# Fitting a minibinder to a pseudouridine synthase

How can a small protein cover oily side chains while accommodating the charges and backbone groups beside them? That is the problem at this site on a pseudouridine synthase from the Terrabacteria group. All structures and binding changes here come from computation, not experiment.

Target sequence: MRLHQFLKDQFRLCKSEVQSFNHDHNVMVNGIPDKWLSYIIKPNDVISVDGKIYGIKKEENVYLLLNKPVGITCTNDRNVDNNLRDYVNFDKRIFPVGRLDKDSCGIIILTNDGKIFNQILDQNNHIEKEYLLHVDHPINNIFLDLMSRGVPILNRVTKPCKMEYVSPCEFKITLQEGMNRQIRRMCKFFGYRVISLQRIRIGHLVIDNLAEGQFRYLTSDEIAKLLEFNQKR

Starting binder: MEKELLTREEFRRIIRRAFREGKNPEDVIEELLKEIEGYEIGPKMWKKILKLLRRLLKEGLTEEEFLKIFEEVE

The two are predicted to dock like this:
């Protein structure tokens, strides 16, 4: 954050007011006056205005669960049409933990906490992700069995996974890995076209009654369970 | 309990047994899958097997056709 942005936010100034404010008030950074308005504020800098001290508070950690609709790309790049950042339009900078394909829907974690991001994506944690699939023709027990044993895609064989029958054209799959478009490629290997793909669970986080396009805060218990690796001996 | 590695020769024997006992492609596949569970299978061999099972399911192959395709795939 630059000094001009801090002053603008703290004192509710418009662009034209910031320069006059800096001139008319005694603005200091760590007790040093006459800082450039373009000065990049460092962590723990102390800003004072006319003797009153204003610290830069560290950004509070945010943990959200979004039910992502089809058509939203999991990126913070605002130059990408239908990007996640613009869709959620949250007060703080947040980023997706993992990805869902643009043509997939379901739950995704959003956070500004880099530590939890690494813990969730750490391959050694093997966090399960569960998906509900609708396909273009009826499934059978052979398909379910073969899918569960590993499928050759992208020059490797997928890890064993759990498959669960739901209805003639619907099944659940639980994965501990996420190669590029993995489930779609697995289905294509057996001649199935995926009509819809919805992520319904990430570890202990379930879609439940979270409406499409809505988000909610994670509870303290949900956050603690995601950090369970750090709480082990 | 250590599993033995599935060899091409042993798989040929499994194929012949499964086609003798199976009444349709799905029965043949079920028998094949039961028989190979007792073996360790490398990723290259598993990829070959899975491609063959996919063809059997889709097209319906005779024992002779299945063996011919298996022998041709390196």

The binder's helices 2 and 3 face the target's helical I142, L146, R149 and F189, along with neighbouring loops. Residues numbered above 74 always belong to the target, and the others to the binder. Each trial modifies the parent sequence, the best design so far.

## 1. I29W/L53V

Is I29W/L53V predicted to be the better binder? No, far worse. In the parent sequence, I29 on helix 2 touches the target's I142, and L53 on helix 3 touches L146. The variant has no reliable pose. Tryptophan may crowd one contact, or valine fall short of the other.

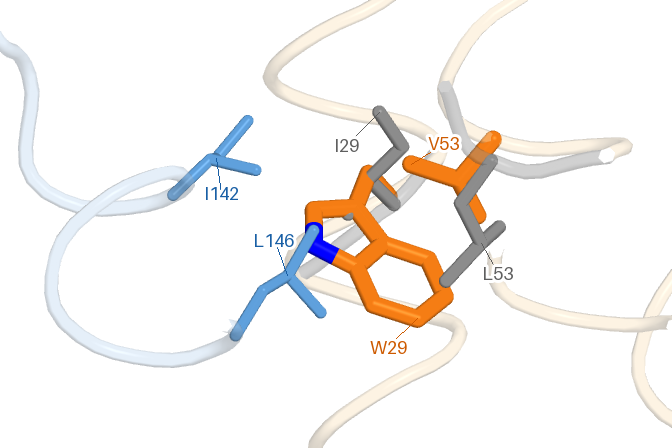
I29W/L53V beside I142 and L146, with old side chains gray, new ones orange and target residues blue. Here and below, any dashes link polar atoms that lie close in one sampled model; the discussion ignores those that don't recur across predictions.

## 2. E30F/E37Y

Is E30F/E37Y expected to bind more strongly? No, much more weakly. On helix 2, E30 lies against I142 and E37 forms a salt bridge with the target's R149. No dependable complex emerges. Losing the charge pair is a plausible cause, but the substitutions cannot be separated.

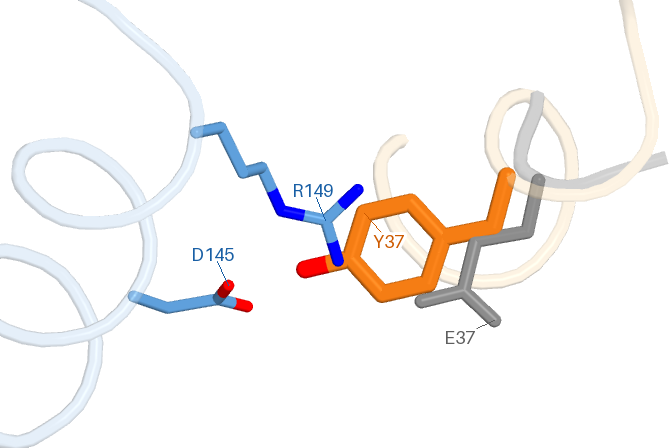
E37Y near D145 and R149, with the variant laid onto the earlier design's pose.

## 3. P43F/R54F

Would P43F/R54F enhance affinity, reduce it or be neutral? The prediction is enhancement. On helix 3, P43 only grazes V157, whereas F43 covers the target loop at P152, N155, R156 and V157. F54 trades arginine's contact and backbone hydrogen bond with F189 for packing against F143, F190 and Y192. Elsewhere, K47 gains F189, while E30 loses I142 and L50 loses F190. Either ring, or both, may help by burying more surface. The pair enters the parent sequence.

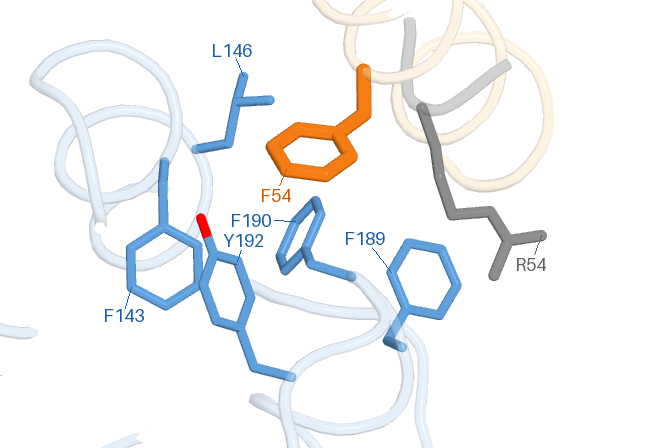
R54F among the target's F143, L146, F189, F190 and Y192.

## 4. E37Q/F43M

Does E37Q/F43M come out ahead in the prediction? No, far behind. Neutral Q37 scarcely reaches R149, ending the salt bridge, and M43 keeps the ring's loop contacts except P152. L53 also loses L146, and F54 loses F143 and Y192. Either substitution could be loosening the interface.

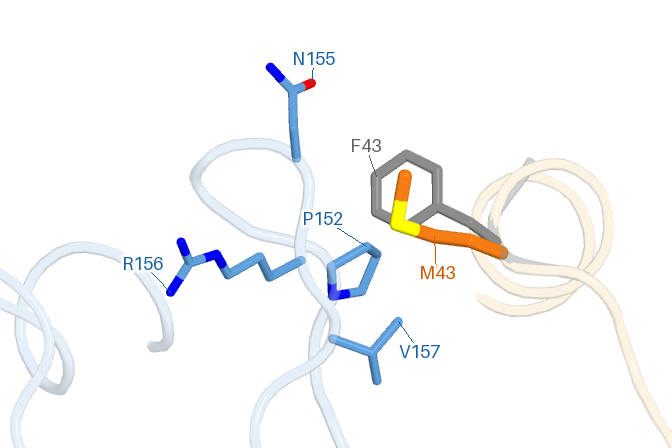
F43M beside the target's P152, N155, R156 and V157.

## 5. W46H/L57I

Is W46H/L57I a stronger binder in the model? No, a much weaker one. W46, on helix 3, spans R149 and V157 and hydrogen-bonds to the backbone of G150; H46 keeps only V157. Residue 57 still touches I142, but F43 loses V157 and L50 loses L146. The smaller ring is the likelier culprit, though it is not isolated.

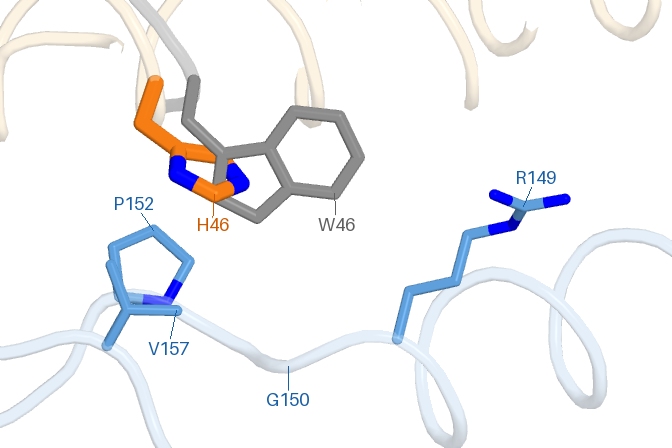
W46H with the target's R149, G150, P152 and V157.

## 6. E30Y

Does E30Y raise, lower or preserve predicted affinity? It raises it. E30 now has no consistent partner, while tyrosine reaches I142, perhaps shielding a little more of that hydrophobic side chain. Y30 is carried forward.

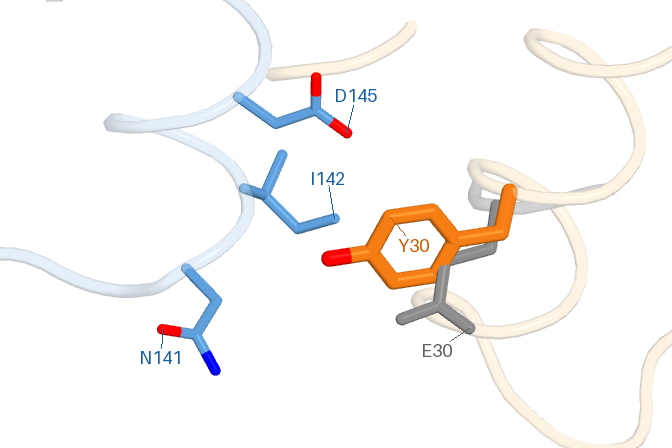
E30Y near the target's N141, I142 and D145.

## 7. F43E

Is F43E predicted to bind better? No, far worse. The ring that covers P152 and N155 through V157 becomes a carboxylate, and no trustworthy pose remains. Despite nearby R156, this loop seems to favor a broad, uncharged surface.

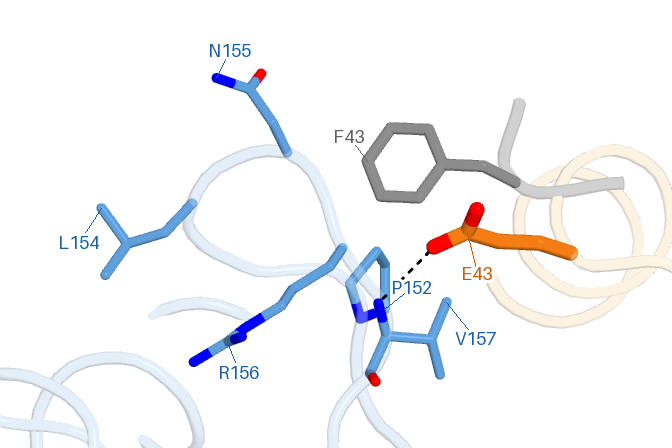
F43E beside the target's P152 and L154 through V157.

## 8. W46Q

Should we expect stronger binding from W46Q? No, much weaker. Glutamine retains V157 but loses R149, P152 and the hydrogen bond to G150. Like histidine, it can donate a hydrogen bond, yet apparently lacks the indole's size and shape for making this one.

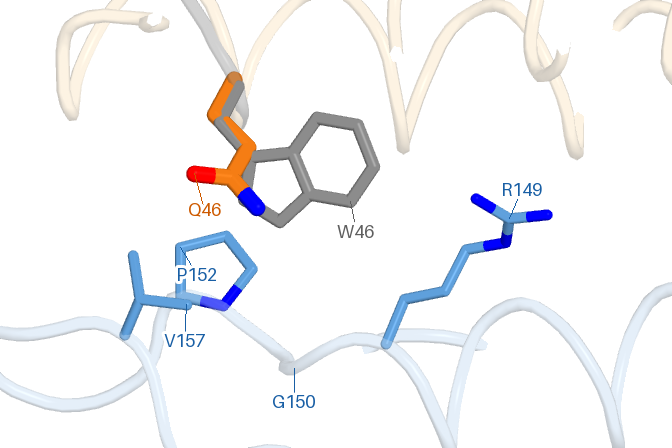
W46Q with the target's R149, G150, P152 and V157.

## 9. L50G

Is L50G enhancing, reducing or neutral for computed affinity? Sharply reducing. L50, in the middle of helix 3, contacts the target's L146, P152 and F189. With glycine, the binder finds no convincing placement. Removing the side chain probably leaves a cavity and may destabilize the helix.

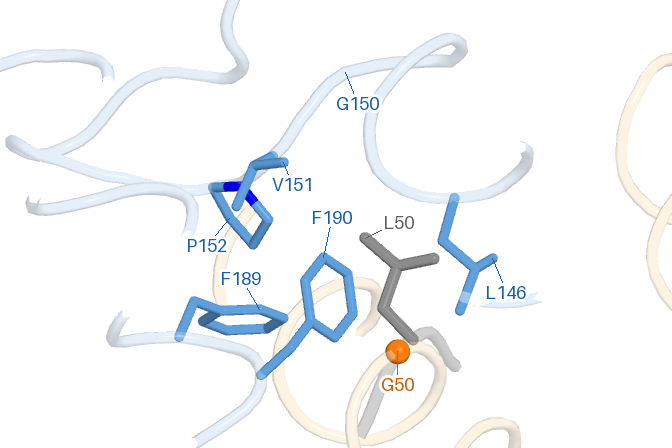
L50G among the target's L146, G150, V151, P152, F189 and F190.

## 10. E26L/I29T

Is E26L/I29T the better binder by prediction? No, it is far worse. Both original helix 2 residues rest on I142, and the variant's pose is uncertain. Smaller, polar threonine may suit that oily partner poorly, but E26L could share the blame.

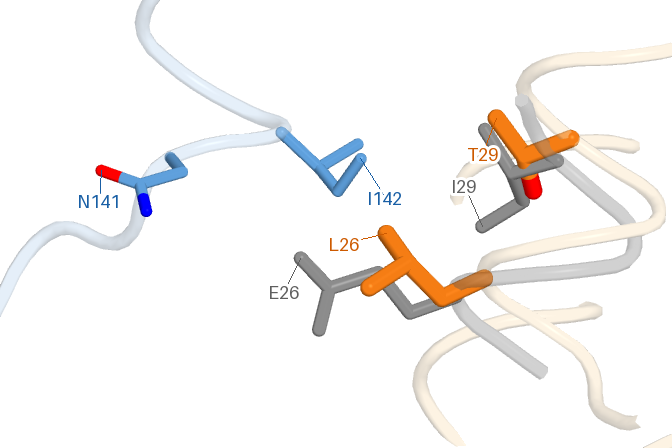
E26L/I29T beside the target's N141 and I142.

## 11. F43Y

Is F43Y modelled as a stronger binder? No, it binds about as well. Tyrosine meets the same four loop residues as phenylalanine, suggesting that the ring does the work and the hydroxyl adds little. F43 stays.

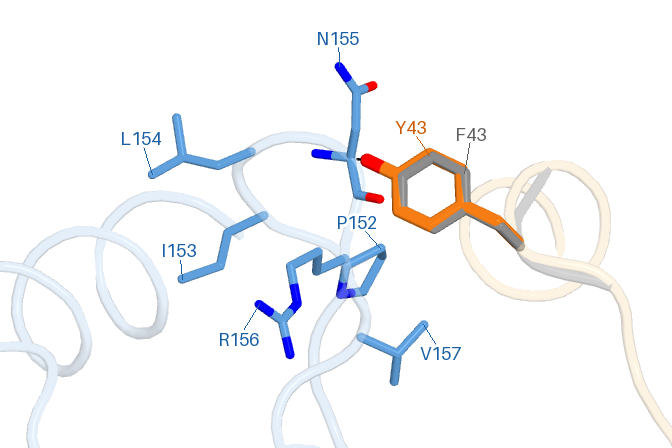
F43Y along the target loop from P152 to V157.

## 12. I29V

Does I29V increase, decrease or maintain expected affinity? It decreases it greatly. Valine, one carbon smaller, still touches I142, though F54 loses F143. These contacts hardly explain so large a drop; isoleucine may also help position the binder's helices.

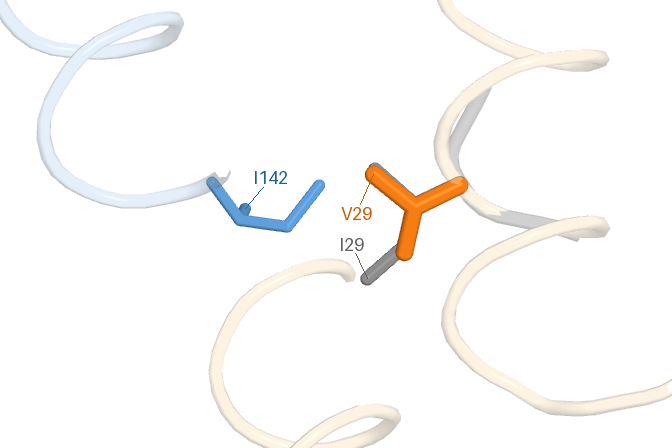
I29V against the target's I142.

## 13. L33F

Does the prediction favor L33F? No, it fares far worse. L33, on helix 2, fits against the target's L146 and R149, whereas phenylalanine yields no reliable complex. A rigid ring may be too bulky for this space, although it is also hydrophobic.

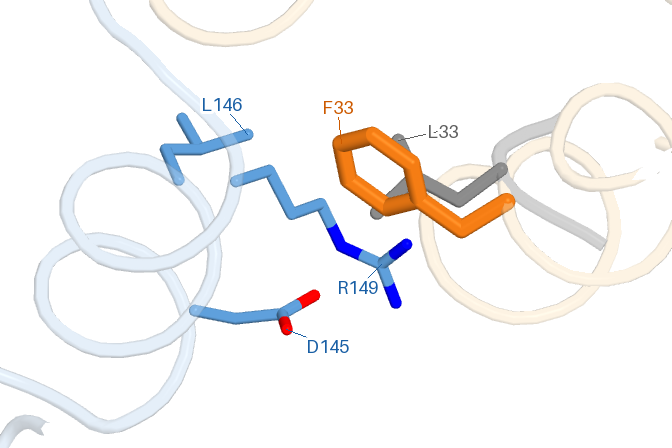
L33F near the target's D145, L146 and R149.

## 14. L57S

Is L57S computed to bind more strongly? Yes, it is. Late in helix 3, serine keeps leucine's contact with I142 and adds a hydrogen bond to the target's N140, while L50 regains F190. A small hydroxyl seems to suit this polar edge. S57 joins the parent sequence.

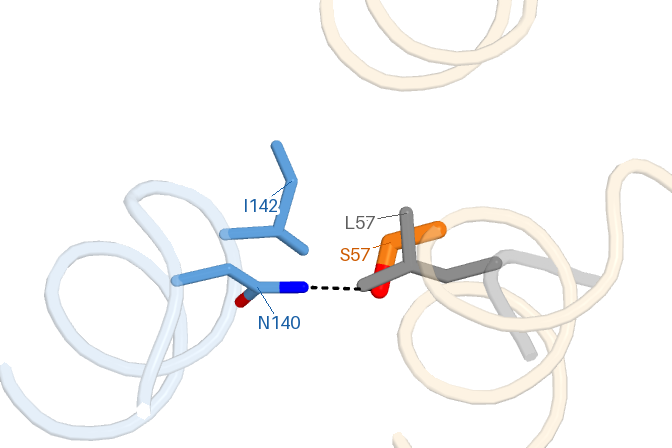
L57S beside the target's N140 and I142.

## 15. Y30E

Is the reversion Y30E predicted to enhance affinity, reduce it or be neutral? It is about neutral. Glutamate gives up tyrosine's contact with I142 at little apparent cost. The earlier benefit may matter less with S57 present, though the contacts do not show why. Y30 stays.

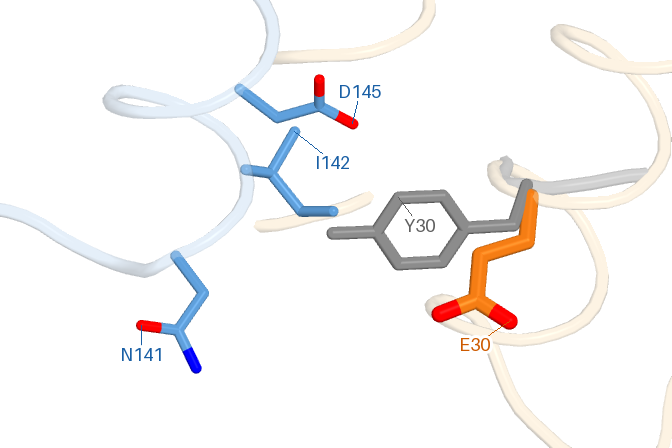
Y30E near the target's N141, I142 and D145.

## What does this target want?

The best design, from trial 14, carries E30Y/P43F/R54F/L57S and is predicted to bind far better than the start, with a confidently modelled interface.

Final binder: MEKELLTREEFRRIIRRAFREGKNPEDVIYELLKEIEGYEIGFKMWKKILKLLFRLSKEGLTEEEFLKIFEEVE

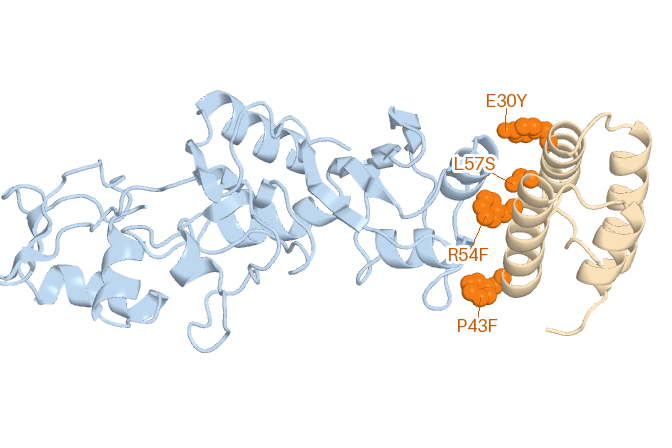
The final complex, with the target pale blue, the binder pale orange and side chains that differ from the start as orange spheres.

The predictions favor a closely fitted aliphatic centre: I29 against the target's I142, L33 against L146 and R149, and L50 among L146, P152, F189 and F190. Around it, they favor phenylalanine or tyrosine at 43 for the loop, tryptophan at 46 for packing and the G150 hydrogen bond, and serine at 57 for N140.

F54 in the target's aromatic cluster, L53 on L146 and the E37 salt bridge to R149 also look worth keeping, although none is tested alone. Y30 appears optional in the final design. The predictions argue against shrinking 29, 46 or 50, putting a ring at 33, or placing a negative charge at 43.